# Antibody Fv edits against a STAS-domain protein from Bacillota

The target was a sulfate transporter/antisigma-factor antagonist STAS protein from Bacillota.

Target sequence: MLNIKTERQKGKISFSLSGQFDMGTADILEDAVENEDLTGVQSIAFVLSKLEFIDSTGIGELIKYYRKFAGQGITMELINENPEIEEVLELIGVREIMAEN

Starting antibody Fv, heavy and light variable domains, each numbered sequentially from its own first residue: VH: DVQLQESGPSLVKPSQTLSLTCSVTGDSISRKLWSWIRKFPGNRLEYMGYVYYDGRTYYNPSLKSRISITRDTSKNQYYLDLNSVTTEDTATYYCANGGLQYWGQGTLVTVSA VL: DIVLTQSPATLSVTPGNSVSLSCRASQSVLILLHWYQQKSHESPRLLIKAADTRASGIPSRFSGSGSGTDFTLSINSVETEDFGMYFCQQMASPPLTFGGGTKLEIK

Every structure and every outcome below is a structure prediction model's view of the interface, not a laboratory measurement.

## Light A92Q

The first edit replaced light Ala92, in CDR-L3, with glutamine. The starting design had no confidently predicted placement on the target, so no contact could be assigned to the alanine.

A92Q was predicted to be neutral for binding, and the starting design stayed the current lead. Gln92 had no reliable placement either. A longer, polar side chain here did not settle how the antibody sat, and the model offered no contacts to explain more.

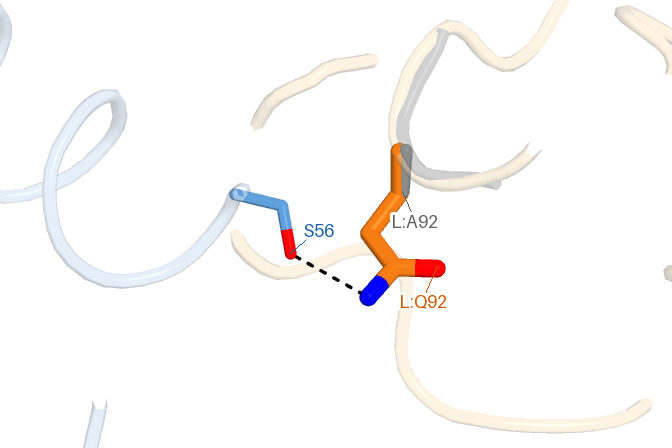
Close-up of light A92Q, with the old side chain in gray, the new one in orange and target Ser56 in blue. The close-ups each come from a single predicted structure, whose polar contacts are dashed; the text counts only contacts that most of the models share.

## Heavy D54T

This mutant exchanged heavy Asp54, in CDR-H2, for threonine. The aspartate's surroundings were as uncertain as the rest of the starting pose.

Entry for D54T: relative to the current lead, predicted binding improved by a large margin, and the mutant became the new lead. Thr54 itself made only slight contact with target Pro83. The likelier benefit was the loss of a negative charge, since target Glu86 and Glu87 lie close to Pro83 and would tend to repel an aspartate.

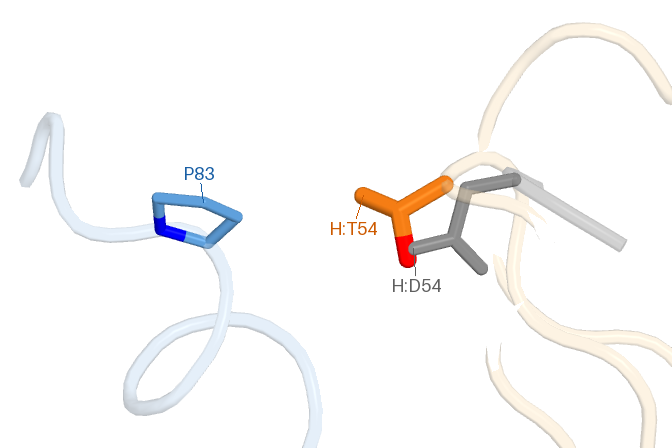
Close-up of heavy D54T with target Pro83.

## Heavy L33N, heavy N97F, light L30I

Three edits were made together. Heavy Leu33, in CDR-H1, rested on target Glu90 and Leu91 and gave a backbone hydrogen bond to Glu90. Heavy Asn97, in CDR-H3, lightly touched Glu96. Light Leu30, in CDR-L1, lay against Ser56 and Thr57.

The triple mutant's predicted affinity for the target decreased, so the D54T design remained the current lead. Asn33 kept contact only with Leu91 and lost the backbone bond. Phe97 found no lasting partner, while Ile30 held the same two neighbors as leucine. Elsewhere, heavy Tyr52 came away from Pro83, and heavy Gly99 lost a backbone-to-backbone hydrogen bond with Glu90. Polar asparagine is probably a poorer match for Leu91 than leucine, but the three edits cannot be separated.

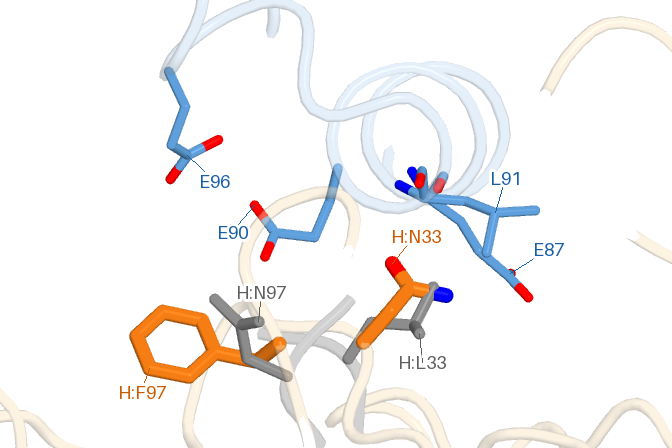
Close-up of heavy L33N and N97F with target Glu87, Glu90, Leu91 and Glu96.

## Heavy K32G

Heavy Lys32, in CDR-H1, lay against target Glu90, a pairing of opposite charges. The edit to glycine removed the whole side chain.

K32G was predicted to be neutral for binding, and the current lead was kept. Gly32 retained only a slight touch on Glu90. On the light chain, Ala50 gained contact with Ile97 and Leu30 lost Thr57. The lysine's attraction to Glu90 was probably worth little in this pose.

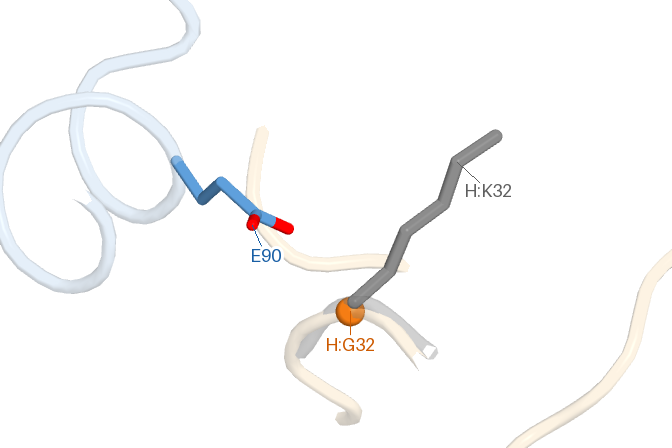
Close-up of heavy K32G with target Glu90.

## Heavy L33F

Heavy Leu33 was edited again, this time alone and to phenylalanine. In the lead it still covered target Glu90 and Leu91 and made its backbone hydrogen bond to Glu90.

Entry for L33F: relative to the current lead, predicted binding deteriorated severely, and the edit was not carried forward. The model no longer placed the antibody with confidence, so Phe33 had no contacts to report. As this was a single edit, the loss belongs to it. A bulky aromatic ring probably did not fit where leucine had.

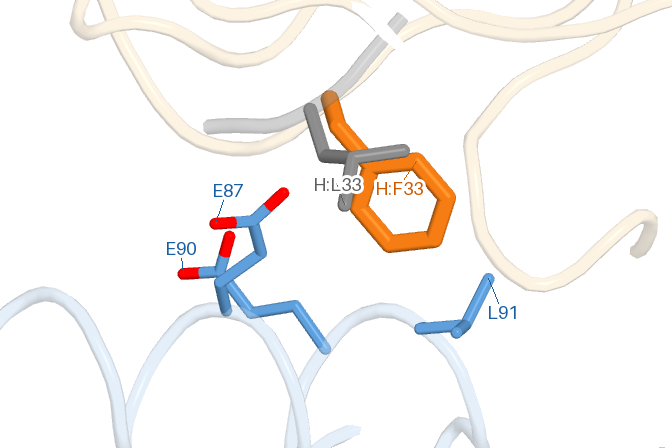
Close-up of heavy L33F with target Glu87, Glu90 and Leu91.

## Heavy L33I, light A50L, light L96M

Here heavy Leu33, with the contacts just described, became isoleucine. Light Ala50, in CDR-L2, had a backbone hydrogen bond to target Arg67 and was changed to leucine. Light Leu96, in CDR-L3, rested on Leu91 and was changed to methionine.

The triple mutant's predicted affinity for the target decreased, and the current lead stood. Locally the contacts looked fuller. Ile33 reached Glu87 as well as Glu90 and Leu91 and kept its backbone bond, Leu50 gained Ile63 and Ile97 while keeping its bond to Arg67, and Met96 stayed on Leu91. Light Thr53 also picked up Ile97. Against that, heavy Arg56 lost contact with Glu87, and heavy Gly99 lost its backbone pairing with Glu90. Those losses may have outweighed the added greasy contact, though no single edit can be blamed.

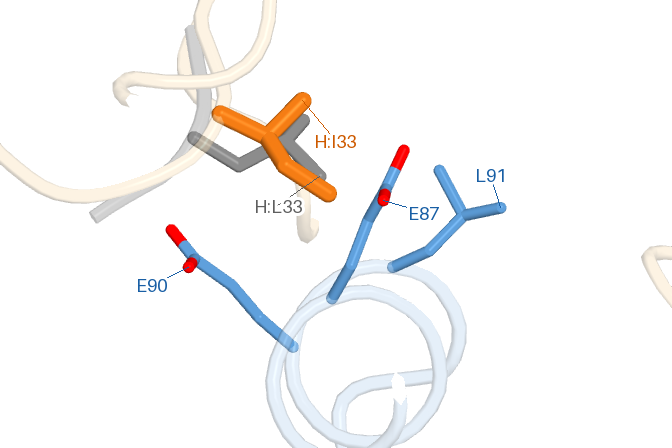
Close-up of heavy L33I with target Glu87, Glu90 and Leu91.

## Light M91W

Light Met91, in CDR-L3, lay against target Ile92. The edit put tryptophan, the largest side chain, in its place.

M91W was predicted to be unfavorable for binding, and the current lead was unchanged. Trp91 still rested on Ile92, so the contacts alone do not explain the drop. Crowding by the larger side chain is a possible cause.

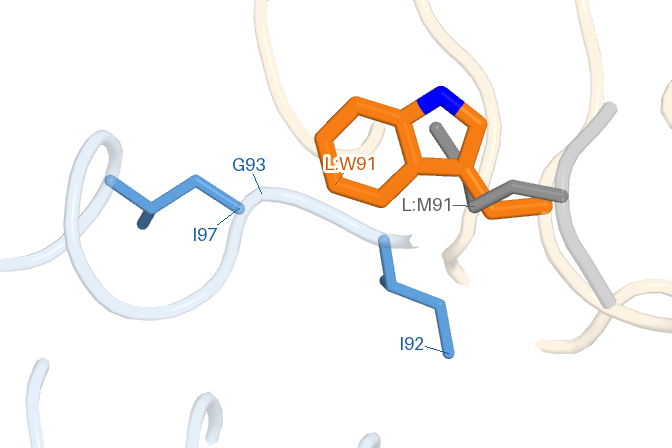
Close-up of light M91W with target Ile92, Gly93 and Ile97.

## Heavy L33W, heavy G99A, light L30P

This mutant combined three edits. Heavy Leu33, still on target Glu90 and Leu91, became tryptophan. Heavy Gly99, in CDR-H3, which shared a backbone-to-backbone hydrogen bond with Glu90, became alanine. Light Leu30, against Ser56 and Thr57, became proline.

Entry for the triple mutant: relative to the current lead, predicted binding deteriorated severely, and the lead was retained. None of the three new residues had a confident placement. Trp33 adds aromatic bulk where Phe33 alone had already failed in the model, so size at that position is a reasonable suspect, but G99A and L30P may have contributed.

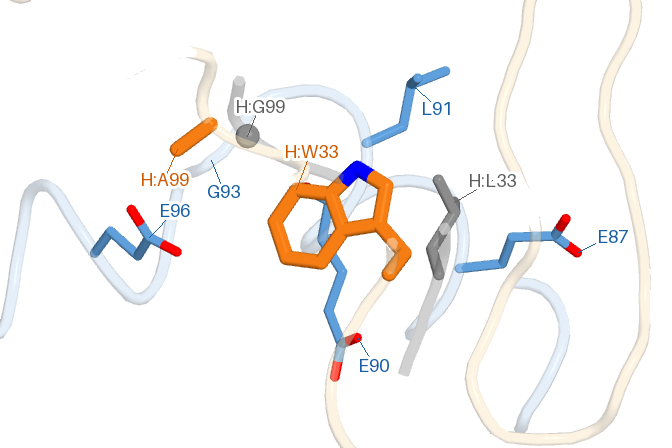
Close-up of heavy L33W and G99A with target Glu87, Glu90, Leu91, Gly93 and Glu96.

## Light D52E

Light Asp52, in CDR-L2, formed a salt bridge with target Arg67. The edit to glutamate kept the negative charge and lengthened the side chain by one carbon.

The D52E variant's predicted affinity for the target increased, and it became the new lead. Glu52 kept the salt bridge and also lay along Arg67, while light Lys49 gained contact with Glu100. The extra length probably let the acid cover more of the arginine without giving up the charge pairing.

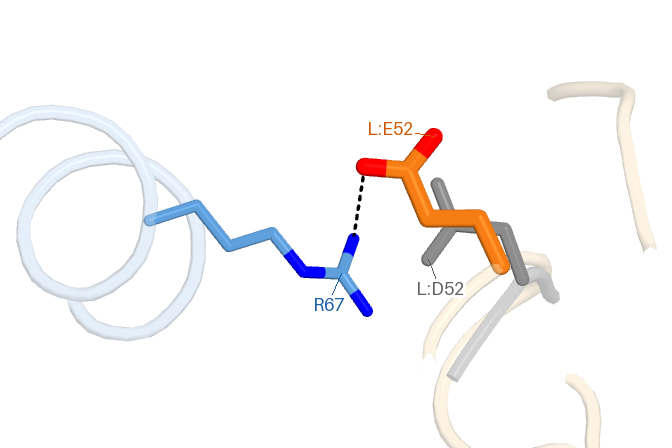
Close-up of light D52E with target Arg67.

## Heavy Y52F, heavy Q101S, light M91A

Three edits were added to the D52E lead. Heavy Tyr52, in CDR-H2, lay on target Pro83 and Glu87, and its side chain hydrogen-bonded to the backbone of both. Heavy Gln101, in CDR-H3, rested on Glu96. Light Met91 lay against Ile92.

The combination was predicted to be favorable for binding and was carried forward as the new lead. Phe52 gave up the tyrosine's hydrogen bonds but spread over Pro83, Glu86, Glu87 and Glu90. Ser101 formed a hydrogen bond to Glu96, and the small Ala91 still met Ile92. Heavy Thr54 now rested on Pro83, while heavy Leu33 lost its backbone bond to Glu90. The broader aromatic contact and the new polar bond may both have helped, but their shares are unknown.

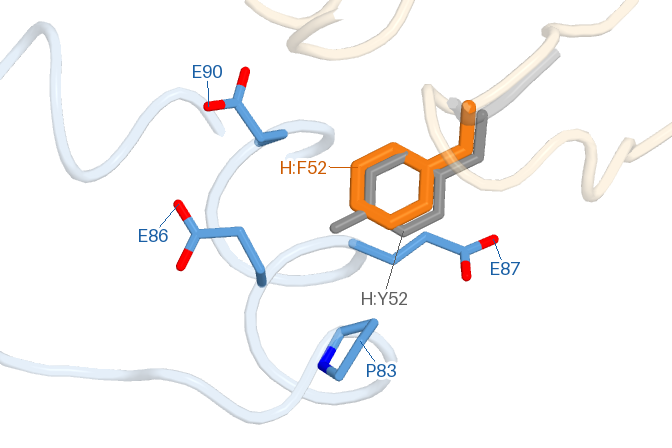
Close-up of heavy Y52F with target Pro83, Glu86, Glu87 and Glu90.

## Heavy S30A

Heavy Ser30, in CDR-H1, had no lasting contact with the target. The edit to alanine removed its hydroxyl.

Entry for S30A: relative to the current lead, predicted binding persisted unchanged, and the edit was not adopted. Ala30 touched nothing steadily either. The light chain did show new contacts, with backbone hydrogen bonds from Lys49 to target Arg67 and from Ser56 to Glu100, and Thr53 against Glu100, yet these brought no predicted gain. The edited residue simply seems to sit outside the working interface.

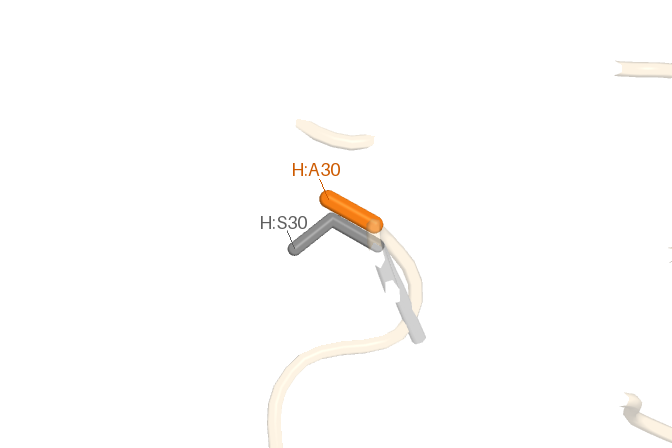
Close-up of heavy S30A, where no target residue is close enough to be drawn.

## Heavy Y53M, light E52R

Heavy Tyr53, in CDR-H2, only skimmed target Pro83 and Glu86, and became methionine. Light Glu52, which held Arg67 through its salt bridge and lay along it, became arginine.

The double mutant's predicted affinity for the target decreased sharply, and the current lead stayed in place. Met53 lay against Glu86 and Glu90, and heavy Thr54 gained a hydrogen bond to Glu87. But Arg52 now sat beside Arg67 with the same positive charge. Heavy Tyr50 lost both its hydrogen bond and its packing with Glu87, and heavy Phe52 left Pro83. Replacing a salt bridge with repulsion is the likeliest cause, although Y53M was not tested apart from it.

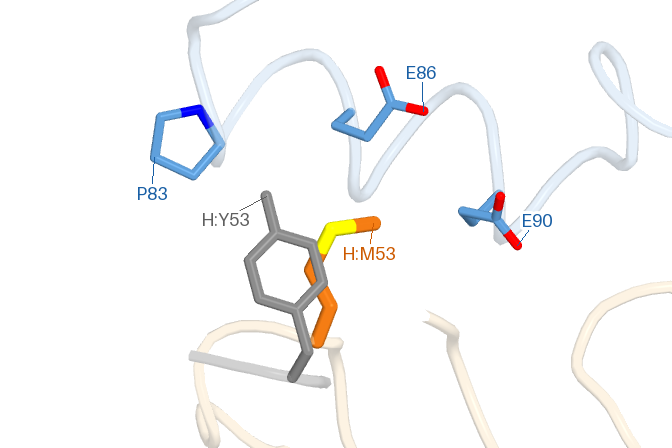
Close-up of heavy Y53M with target Pro83, Glu86 and Glu90.

## Heavy L33M, heavy G98A

Heavy Leu33, resting on target Glu90 and Leu91, became methionine. Heavy Gly98, in CDR-H3, made slight contact with the same two residues and became alanine.

The pair was predicted to be unfavorable for binding, and the current lead was kept. Met33 touched Glu87, Glu90 and Leu91 and made a backbone bond to Glu90, Ala98 settled on Glu90, and light Lys49 gained a backbone bond to Arg67. Heavy Lys32 lost Glu90, and heavy Phe52 lost Pro83. With contacts both won and lost, the change in neighbors does not settle why the mutant fell back.

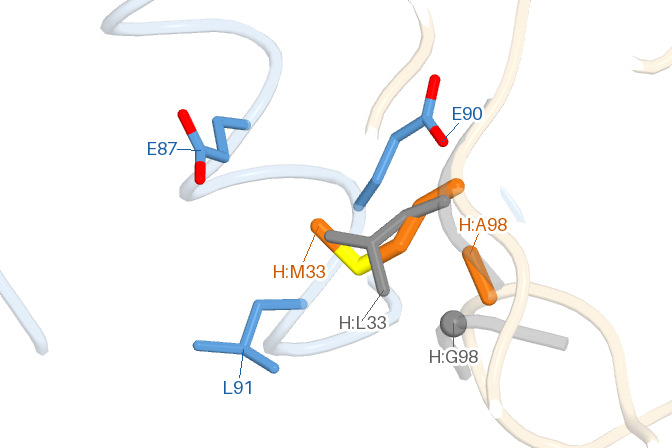
Close-up of heavy L33M and G98A with target Glu87, Glu90 and Leu91.

## Light L30G, light P94L

Light Leu30 lay against target Ser56 and Thr57 and became glycine. Light Pro94, in CDR-L3, had no lasting contact and became leucine.

Entry for the double mutant: relative to the current lead, predicted binding improved, and both edits were carried forward in a new lead. Gly30 no longer met the target. Leu94 rested on Leu91, and light Lys49 gained a backbone hydrogen bond to Arg67. The new contact between two greasy side chains is a plausible source of the gain, but the effect of L30G was not isolated.

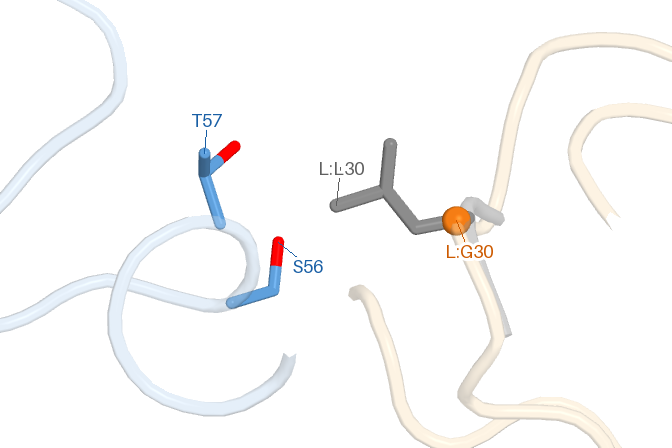
Close-up of light L30G with target Ser56 and Thr57.

## Light T53S

Light Thr53, in CDR-L2, made a hydrogen bond to target Arg67. The edit to serine removed a methyl group and kept the hydroxyl.

The T53S variant's predicted affinity for the target was maintained, and the current lead was not replaced. Ser53 made the same hydrogen bond, which suggests that the hydroxyl matters more here than the methyl.

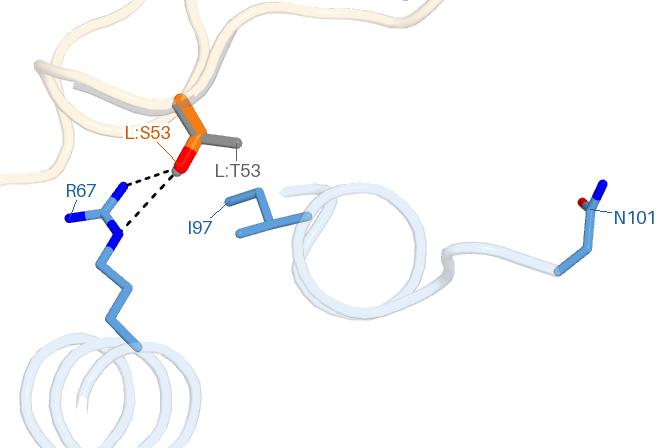
Close-up of light T53S with target Arg67, Ile97 and Asn101.

## Heavy Y53F, heavy G98E, heavy G99E

Heavy Tyr53, skimming target Pro83 and Glu86, became phenylalanine. Heavy Gly98, lightly touching Glu90 and Leu91, and heavy Gly99, paired backbone to backbone with Glu90, both became glutamate.

The triple mutant was predicted to be strongly unfavorable for binding, and it was not carried forward. Phe53 kept only a faint touch on Glu86. Glu98 lay against Glu90 with Glu96 also near, and Glu99 lay against Gly93 and Glu96 with Glu100 nearby. Heavy Asn97 and Ser101 both lost their hydrogen bonds to Glu96. Two added negative charges beside an acidic patch probably repelled it, though Y53F was part of the same change.

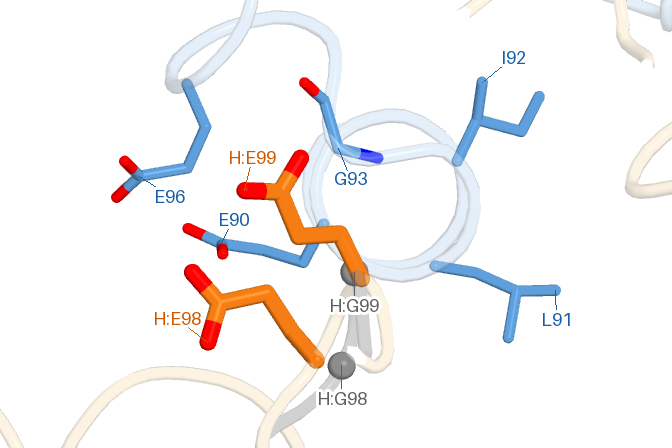
Close-up of heavy G98E and G99E with target Glu90, Leu91, Ile92, Gly93 and Glu96.

## The overall best design

The best design was the lead set by light L30G and P94L. It also carried heavy D54T, Y52F and Q101S and light D52E and M91A. Its predicted binding was far better than the start's, with a confidently modelled interface.

Final design, heavy and light variable domains: VH: DVQLQESGPSLVKPSQTLSLTCSVTGDSISRKLWSWIRKFPGNRLEYMGYVFYTGRTYYNPSLKSRISITRDTSKNQYYLDLNSVTTEDTATYYCANGGLSYWGQGTLVTVSA VL: DIVLTQSPATLSVTPGNSVSLSCRASQSVGILLHWYQQKSHESPRLLIKAAETRASGIPSRFSGSGSGTDFTLSINSVETEDFGMYFCQQAASLPLTFGGGTKLEIK

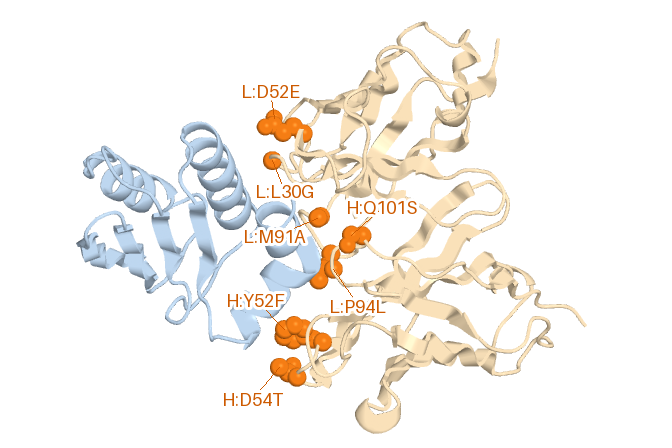
The whole final complex, with the target in pale blue, the binder in pale orange, and the side chains that differ from the start as orange spheres.

## What this target wants from a binder

The predictions favored a heavy chain that suits an acidic surface. Target Glu86, Glu87, Glu90 and Glu96 line its side of the interface, where Tyr50 and Arg56 hold Glu87, and Asn97 and Ser101 hydrogen-bond to Glu96. Position 54 did far better as neutral threonine than as aspartate. Glutamates at 98 and 99 came with a severe loss, so added negative charge there is best avoided. Lys32 could become glycine at no predicted cost.

Heavy position 33 favored leucine against Glu90 and Leu91. Phenylalanine alone was severely worse, and asparagine, isoleucine, methionine and tryptophan each appeared in mutants that also lost ground. At 52, a broad aromatic residue over Pro83 and the neighboring glutamates is favored, with phenylalanine part of an improved combination.

The light chain needs a negative charge at 52 for target Arg67. Glutamate beat aspartate, and arginine came with a severe loss. A small hydroxyl residue at 53, threonine or serine, supports the same arginine. Position 91 should avoid tryptophan, and alanine was part of a favorable set. Leucines at 94 and 96 cover Leu91, while a side chain at 30 seems dispensable, since glycine there was part of the last gain.